A tryptophan sits at one end of a long, largely hydrophobic helical surface on the target, a PAP2 family phosphatase from Bacteroidota. Nearby lies a polar patch containing histidine and arginine. The starting design is a helical minibinder of 75 residues that covers this site.

Target sequence: MRLPVRSGIFSFLLLLSGTATMAQVNNWEYDLLRSIARHRSTAGNSFHKDLSKINGGLCLAVPATLFVTGLLNKDKNMKKNALYITESILVSSVVTWGMKEAVNRKRPAYNDPTFTAVLDLKNNSFPSGHTSEAFSMATAVSIAYPRWYVIAPAFAYASLAGYSRLYLGVHFPTDVLAGAMLGSGSAWLSYKINQWIRQEQKKKKRPALPE

Starting binder sequence: SLAEIFRAVMEKVIDNYYKKLMPKLDPKKRKILKEAYKAFKKLMEKGDDDDDDDDGFGDFTIDYMAFMKALIRIL

Structure prediction before any mutation:
Amino acid sequence: MRLPVRSGIFSFLLLLSGTATMAQVNNWEYDLLRSIARHRSTAGNSFHKDLSKINGGLCLAVPATLFVTGLLNKDKNMKKNALYITESILVSSVVTWGMKEAVNRKRPAYNDPTFTAVLDLKNNSFPSGHTSEAFSMATAVSIAYPRWYVIAPAFAYASLAGYSRLYLGVHFPTDVLAGAMLGSGSAWLSYKINQWIRQEQKKKKRPALPE
Amino acid sequence: SLAEIFRAVMEKVIDNYYKKLMPKLDPKKRKILKEAYKAFKKLMEKGDDDDDDDDGFGDFTIDYMAFMKALIRIL
Repeated sequence: MRLPVRSGIFSFLLLLSGTATMAQVNNWEYDLLRSIARHRSTAGNSFHKDLSKINGGLCLAVPATLFVTGLLNKDKNMKKNALYITESILVSSVVTWGMKEAVNRKRPAYNDPTFTAVLDLKNNSFPSGHTSEAFSMATAVSIAYPRWYVIAPAFAYASLAGYSRLYLGVHFPTDVLAGAMLGSGSAWLSYKINQWIRQEQKKKKRPALPE
Repeated sequence: SLAEIFRAVMEKVIDNYYKKLMPKLDPKKRKILKEAYKAFKKLMEKGDDDDDDDDGFGDFTIDYMAFMKALIRIL
């Protein structure tokens, strides 16, 4: 009876303190995550896990295929575009890695133990690396090949990749949004820097064109 | 699984390209292509694991940097 009396007083005081106890965290981010989690299925879990596993491979295969095809066909523009896409993903990955280490945000299931995620991931939630890479690739590919049949599927994939992280419960919506902005921004900035470098080289290059 | 099928297909595609490119390159570029191929295979293996975990994303970034370095050297 000693422990029940002390446990009862402790439990009662926790109830009086309201939502500050072992109760679930309530905010708009958890509202969204719980709404998505209520509609999870075994098939959905498997699909979104596989989609997340494909992400890194796709970020490799797209520029690798373009680069090798450019080499085989002696297409200088395709090789340049492959390098640009690779650069954009790398810039995004470096910045994302630095932010993950500096911020070290706990993931939803570890920040609120009442929330269940599909994967057991603990820390380095902010920003979402999968989302950053997917949006960097989508933006870079779209700038390199600005056709609707490239742009629409690229951003459809990137959006789905970001959503998969919310479905799996491993990232907050703000992790995904920040990843998307960082990834897209990295690709756009890389493009603008490359454009500026080309323009400055043209201004400084002496007239040595074929006479 | 979908991920396993994707990895198998992509590795076969890249293996075929690697085989086609190797005889077309001079010896210095062959060594660099071999480095890029190893980085590709390492990154494809990492694609089977979630690269967002505490230990994984830094390794992905380093391996991706090695991949890009190899591409620049071939160019």

All structures and outcomes here are computed predictions about the interface, not measurements. Each round alters the incumbent, the best design so far, and substitution positions always refer to the binder.

## Round 1

The substitutions are A to R at position 3, beside target D50 and K53, and I to Q at position 74, against target F67 and L71. Predicted binding is greatly weakened relative to the incumbent. No reliable bound arrangement emerges, so contacts cannot explain the result. Crowding by arginine or a polar glutamine on a hydrophobic surface could be responsible.

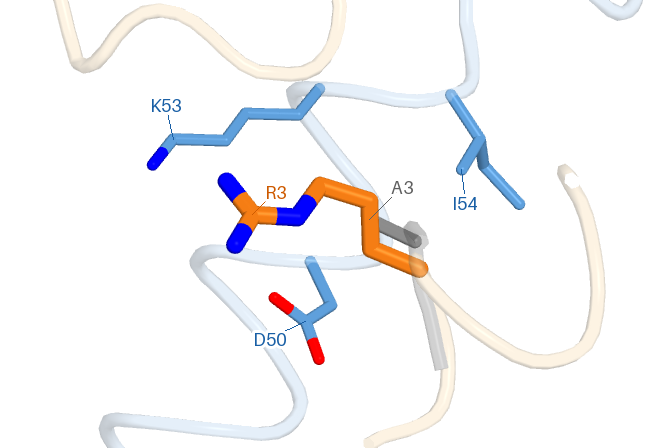
A to R at position 3, with the old side chain gray, the new one orange and target D50, K53 and I54 blue. Dashes in these pictures mark polar contacts in a single prediction; a bond that most other predictions lack is treated as absent in the text.

## Round 2

D to P at position 52 replaces an acid bonded to target R107, H130, R165 and H171. F to M at position 67 replaces a ring on target L60, A64 and T86. The binder is predicted to hold the target less firmly. Proline finds no lasting partner, methionine keeps only L60, and binder F57 loses part of its packing. Either substitution could account for the decline.

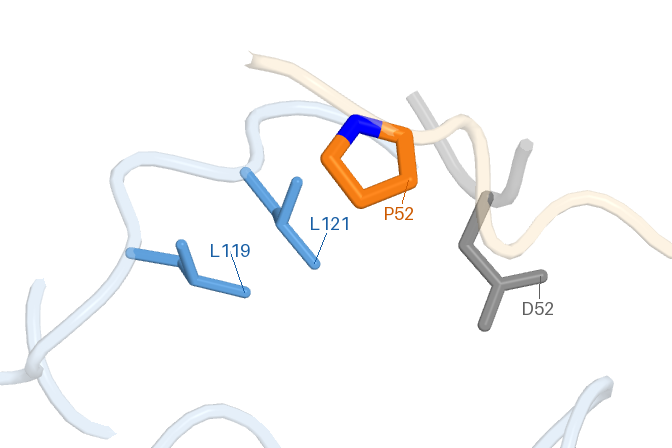
D to P at position 52 near target L119 and L121, with the old binder overlaid on the new pose.

## Round 3

Helix 4 receives T to I at position 61, facing target S93, V94 and W97, and L to M at position 71, facing target F67 and L83. Predicted binding goes up, and this becomes the incumbent. Isoleucine offers the same neighbours a less polar surface, while flexible methionine also reaches target A82 and T86. Both plausibly improve the hydrophobic fit.

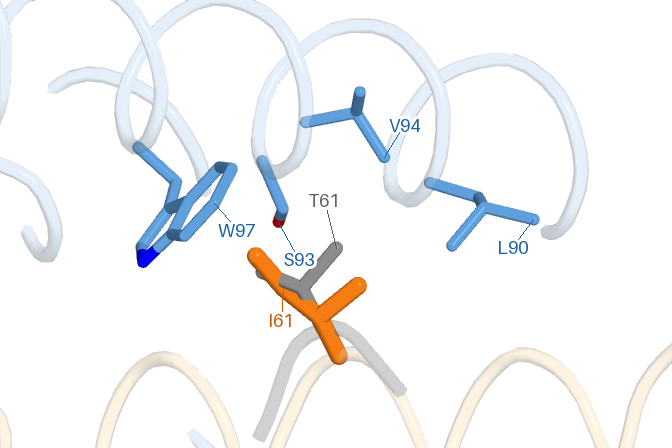
T to I at position 61, with target L90, S93, V94 and W97.

## Round 4

F to L at position 67 alters the contact with target L60 and A64, and M to F at position 71 alters that with target F67, A82, L83 and T86. With both in place, modelled engagement is worse than the incumbent's. Leucine retains only L60, and the new ring shifts to target P63, A64 and F67. It may be too rigid to follow methionine's path.

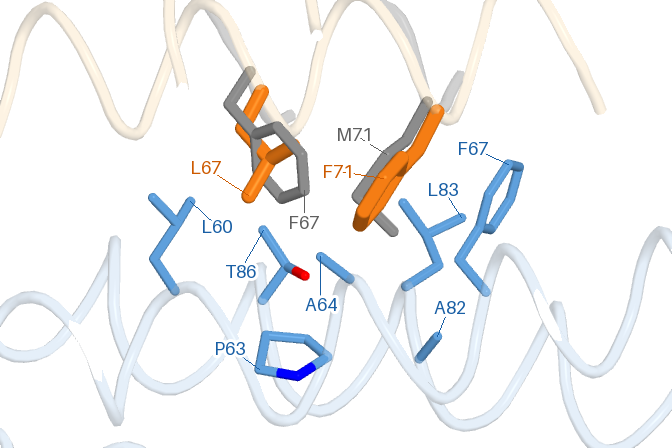
F to L at position 67 and M to F at position 71, with target L60, P63, A64 and F67.

## Round 5

This round pairs F to P at position 6, over target I54, G57 and L58, with L to M at position 75, beside target F67 and K79. Computed binding is weakened relative to the incumbent. Methionine adds target K80 and L83, but proline reaches only I54. Losing the ring and introducing a helix breaker probably outweighs the gain at the terminus.

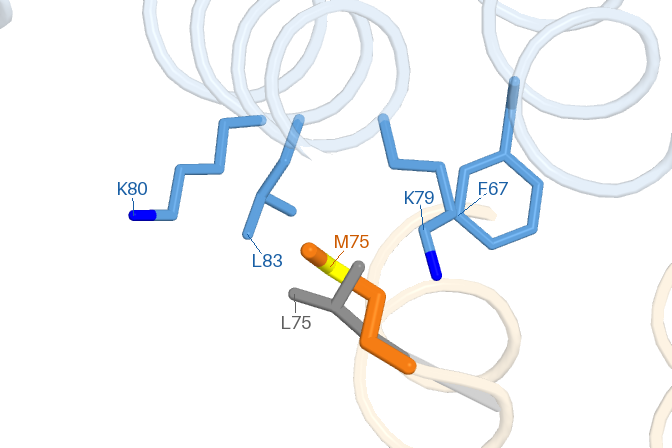
L to M at position 75, with target F67, K79, K80 and L83.

## Round 6

L to I at position 43 changes a neighbour of target L60, and D to E at position 52 lengthens an acid now bonded only to target H130. The binder is expected to hold the target more firmly, and both substitutions carry forward. Isoleucine stays on L60. Glutamate forms salt bridges with target R107 and R165 and hydrogen bonds with G129, H130 and H171. Its reach may help, but so may isoleucine's shape.

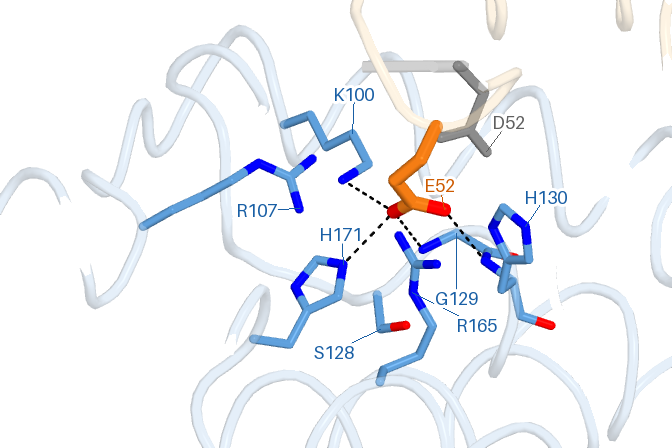
D to E at position 52, with target R107, G129, H130, R165 and H171.

## Round 7

Helix 1 receives L to N at position 2, against target F47, D50 and I54, and F to Y at position 6, against target I54, G57 and L58. Predicted binding goes down. Asparagine merely grazes D50, and tyrosine keeps only I54, suggesting that this mostly nonpolar stretch accommodates added polar groups poorly.

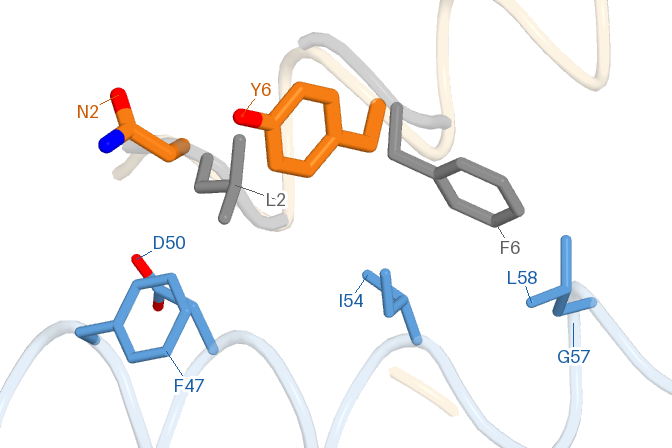
L to N at position 2 and F to Y at position 6, with target F47, D50, I54, G57 and L58.

## Round 8

F to S at position 57 removes a ring lying among target S93, T96, W97, K100 and G129. F to W at position 67 enlarges the ring on target L60 and A64. In the prediction, the target is engaged less well than by the incumbent. Serine only brushes W97, while tryptophan keeps the old partners. The vacated space is a likely cost, despite new salt bridges from binder D55 to target K100 and R107.

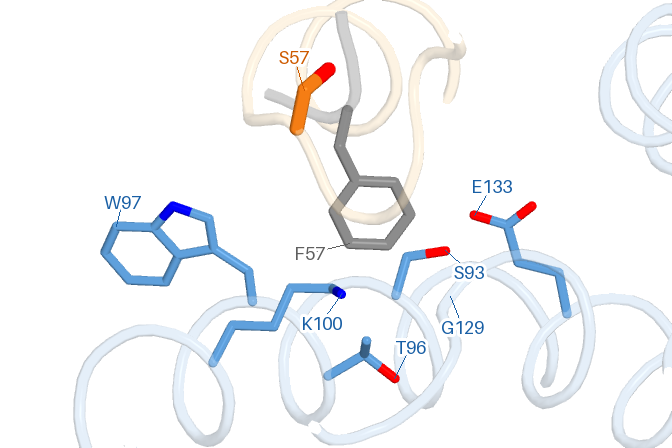
F to S at position 57, with target S93, T96, W97, K100 and G129.

## Round 9

E to A at position 52 removes the acid bridging target R107 and R165, and M to A at position 65 shortens a side chain on target L90. Computed binding is essentially unchanged, and the incumbent stays. Binder A65 still meets L90, but A52 has no persistent contact. The glutamate's polar network apparently contributes little, perhaps because burying charges offsets the gain from pairing them.

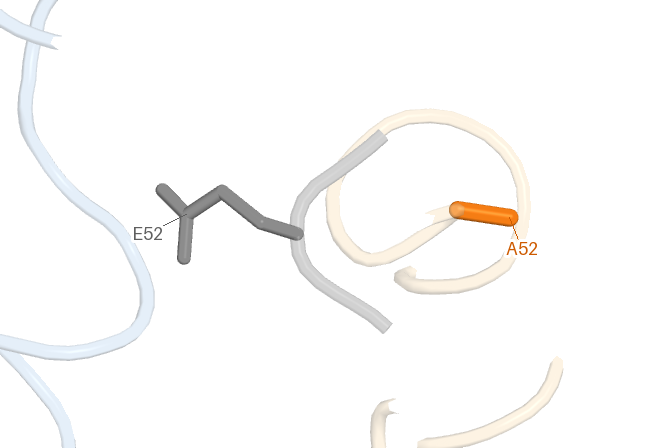
E to A at position 52, with the old binder overlaid on the new pose and no target residue close enough to draw.

## Round 10

M to L at position 71 replaces the side chain spanning target F67, A82, L83 and T86. I to V at position 74 trims one on target F67 and L71. The binder is predicted to hold the target far less firmly. Valine keeps its neighbours, but leucine touches only target F67. Shortening nearby side chains together may loosen this end of helix 4.

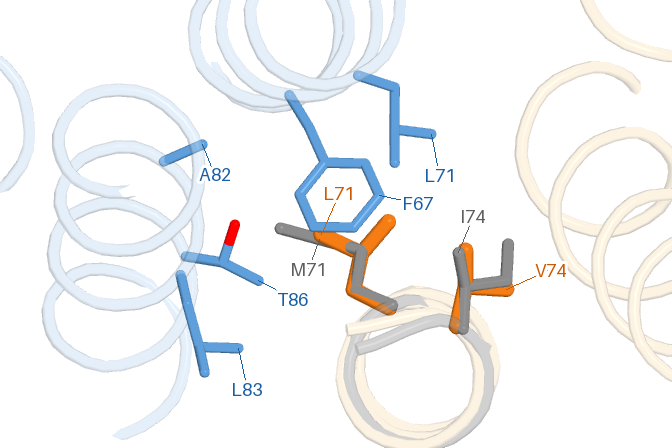
M to L at position 71 and I to V at position 74, with target F67, L71, A82, L83 and T86.

## Round 11

The substitutions are I to F at position 14, which just grazes target A64 and T65, and I to L at position 74, which rests on target F67 and L71. Predicted binding goes up, giving a new incumbent. Phenylalanine settles against A64 and T65, while leucine keeps only target F67. The ring probably fills space left above those small residues.

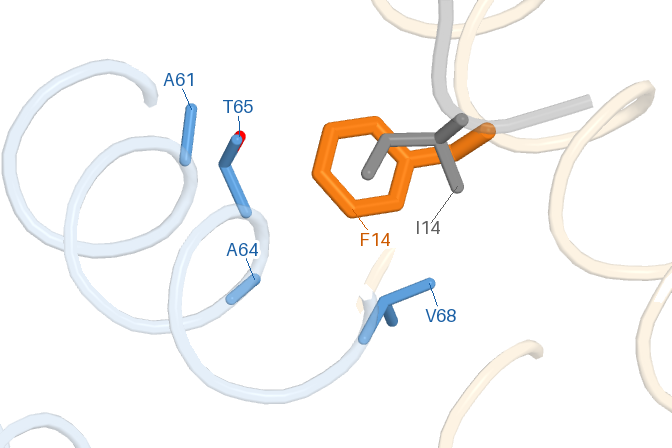
I to F at position 14, with target A61, A64, T65 and V68.

## Round 12

L to M at position 2, against target F47, D50 and I54, accompanies D to E at position 54, a loop residue skimming target N124. With these in place, modelled engagement roughly matches the incumbent's, so neither is kept. Methionine loses I54 but preserves the other contacts, and glutamate forms a hydrogen bond to N124. The effects may be small or may cancel.

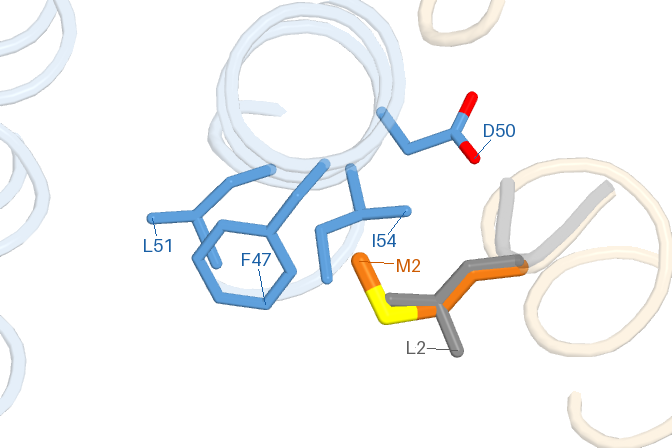
L to M at position 2, with target F47, D50, L51 and I54.

## Round 13

D to E at position 54, near target N124, now joins M to F at position 68, over target L83, T86, E87 and L90. Computed binding is about unchanged, and the incumbent stands. The ring covers the same residues, suggesting room for either hydrophobic shape. Glutamate bonds to N124 but approaches the like charge of target E101.

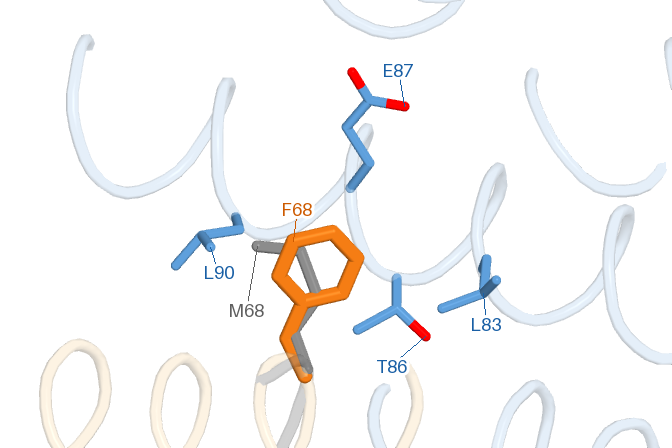
M to F at position 68, with target L83, T86, E87 and L90.

## Round 14

E to T at position 52 replaces an acid now contacting target L121 and R165, and F to D at position 60 replaces a ring on target G56 and E133. The binder is expected to hold the target about as firmly, and the incumbent remains. Neither new residue makes a lasting contact. Fresh salt bridges, from binder D50 to target K53 and binder D55 to target R107, may compensate.

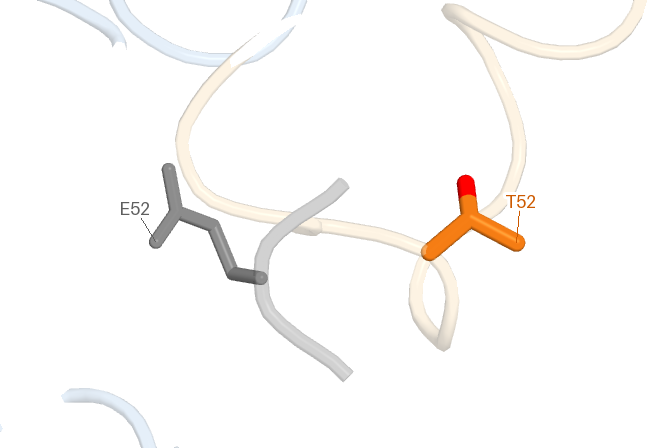
E to T at position 52, with the old binder overlaid on the new pose and no target residue close enough to draw.

## Round 15

M to L at position 44, on target G57, comes with M to Y at position 71, among target F67, A82, L83 and T86. Predicted binding goes down. Leucine scarcely reaches G57. Tyrosine gives up A82 and forms hydrogen bonds to the backbone of target P63 and A64, which may not repay the cost of fitting a rigid ring and burying its hydroxyl.

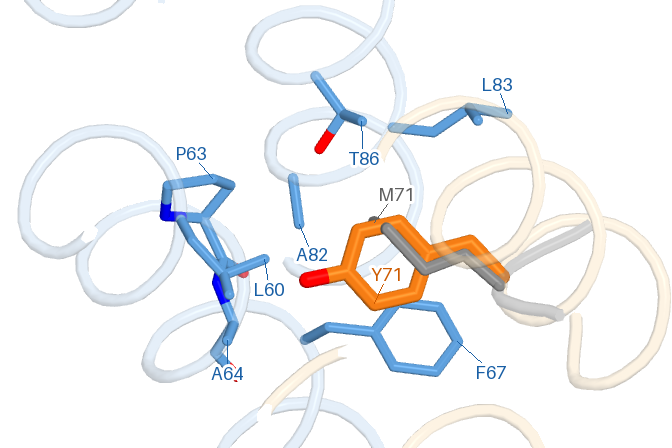
M to Y at position 71, with target P63, A64, F67, A82, L83 and T86.

## Round 16

The loop receives D to Y at position 53 and D to E at position 54, where the aspartates lightly touch target L121 and N124, respectively. In the model, the target is engaged about as well as by the incumbent, which is retained. Tyrosine only grazes target N123, and glutamate has no stable partner. These positions appear peripheral.

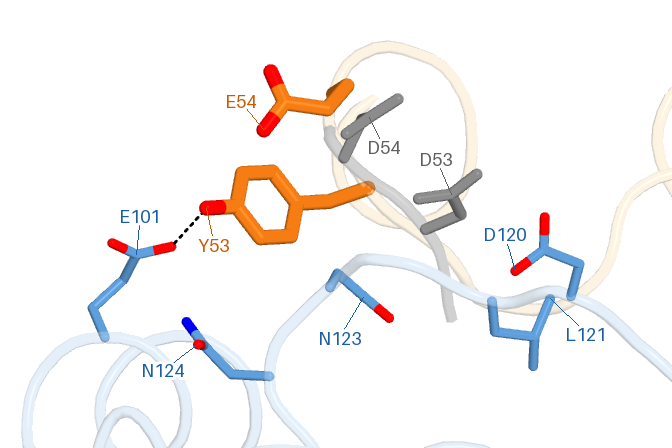
D to Y at position 53 and D to E at position 54, with target L121, N123 and N124.

## Round 17

F to I at position 14 removes the ring on target A64 and T65, and F to L at position 67 removes the one on target L60 and A64. Computed binding is weakened relative to the incumbent. Isoleucine makes only glancing contact, and leucine keeps just L60. Both retreat from A64, whose small side chain probably needs bulky partners.

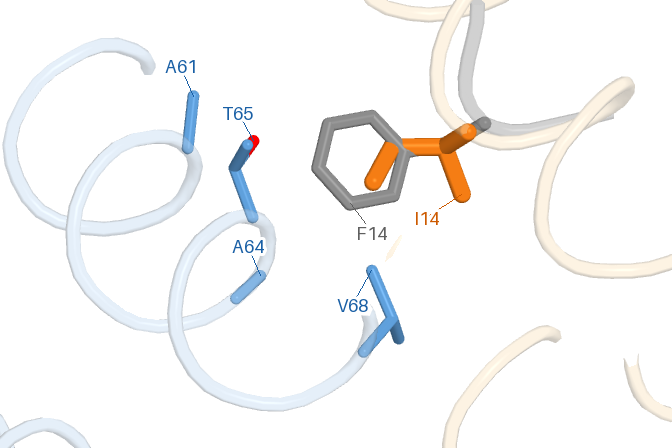
F to I at position 14, with target A61, A64, T65 and V68.

## Round 18

The substitutions are I to L at position 72, on target L83, and L to F at position 75, on target K79. The binder is predicted to hold the target about as firmly, so neither is adopted. Leucine stays on L83, and phenylalanine adds target K76, K80 and L83. Binder M68 loses target L83 and L90, possibly cancelling that gain.

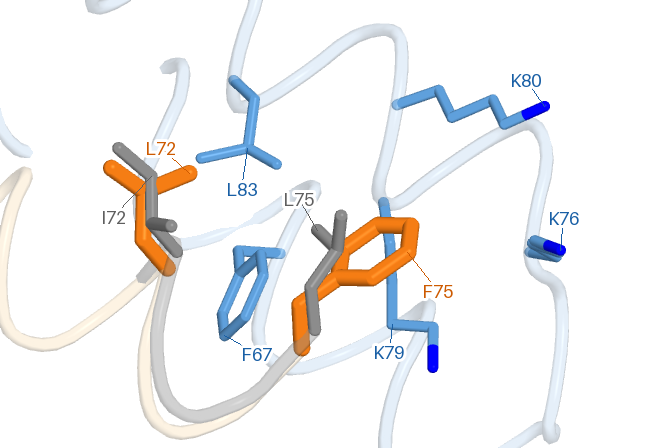
I to L at position 72 and L to F at position 75, with target K76, K79, K80 and L83.

## The resulting design

The best design comes from round 11 and is predicted to bind far better than the start. Its new residues are F14, I43, E52, I61, M71 and L74.

Final binder sequence: SLAEIFRAVMEKVFDNYYKKLMPKLDPKKRKILKEAYKAFKKIMEKGDDDDEDDDGFGDFIIDYMAFMKAMIRLL

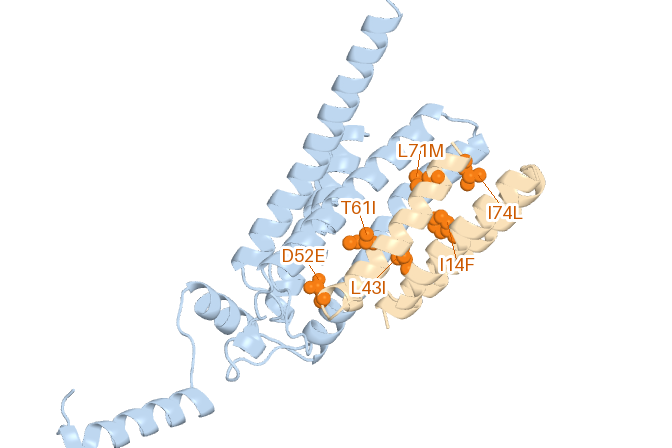
The final complex, with the target pale blue, the binder pale orange and side chains that differ from the start as orange spheres.

## What the target wants

The predictions favor close hydrophobic packing from binder helices 1 and 4, although paired substitutions make each individual preference an inference. On helix 1, they favor leucine or methionine at position 2 against target F47, and phenylalanine at positions 6 and 14 over the small target residues G57 and A64.

On helix 4, they favor phenylalanine at 57 and isoleucine at 61 beside target W97, phenylalanine at 67 across target L60 and A64, flexible methionine at 71 reaching target A82 and T86, and leucine or isoleucine at 74 against target F67. Binder Y64 packs broadly and bonds to the backbone of target C59, but remains untested.

Binder positions 53, 54, 60, 65, 68, 72 and 75 appear more tolerant, and the salt bridges at 52 seem dispensable. The predictions argue against proline or added polarity at the helix 1 contacts, a small residue at 57, replacing the phenylalanine at 67, leucine or aromatic rings at 71, and a shorter or polar side chain at 74.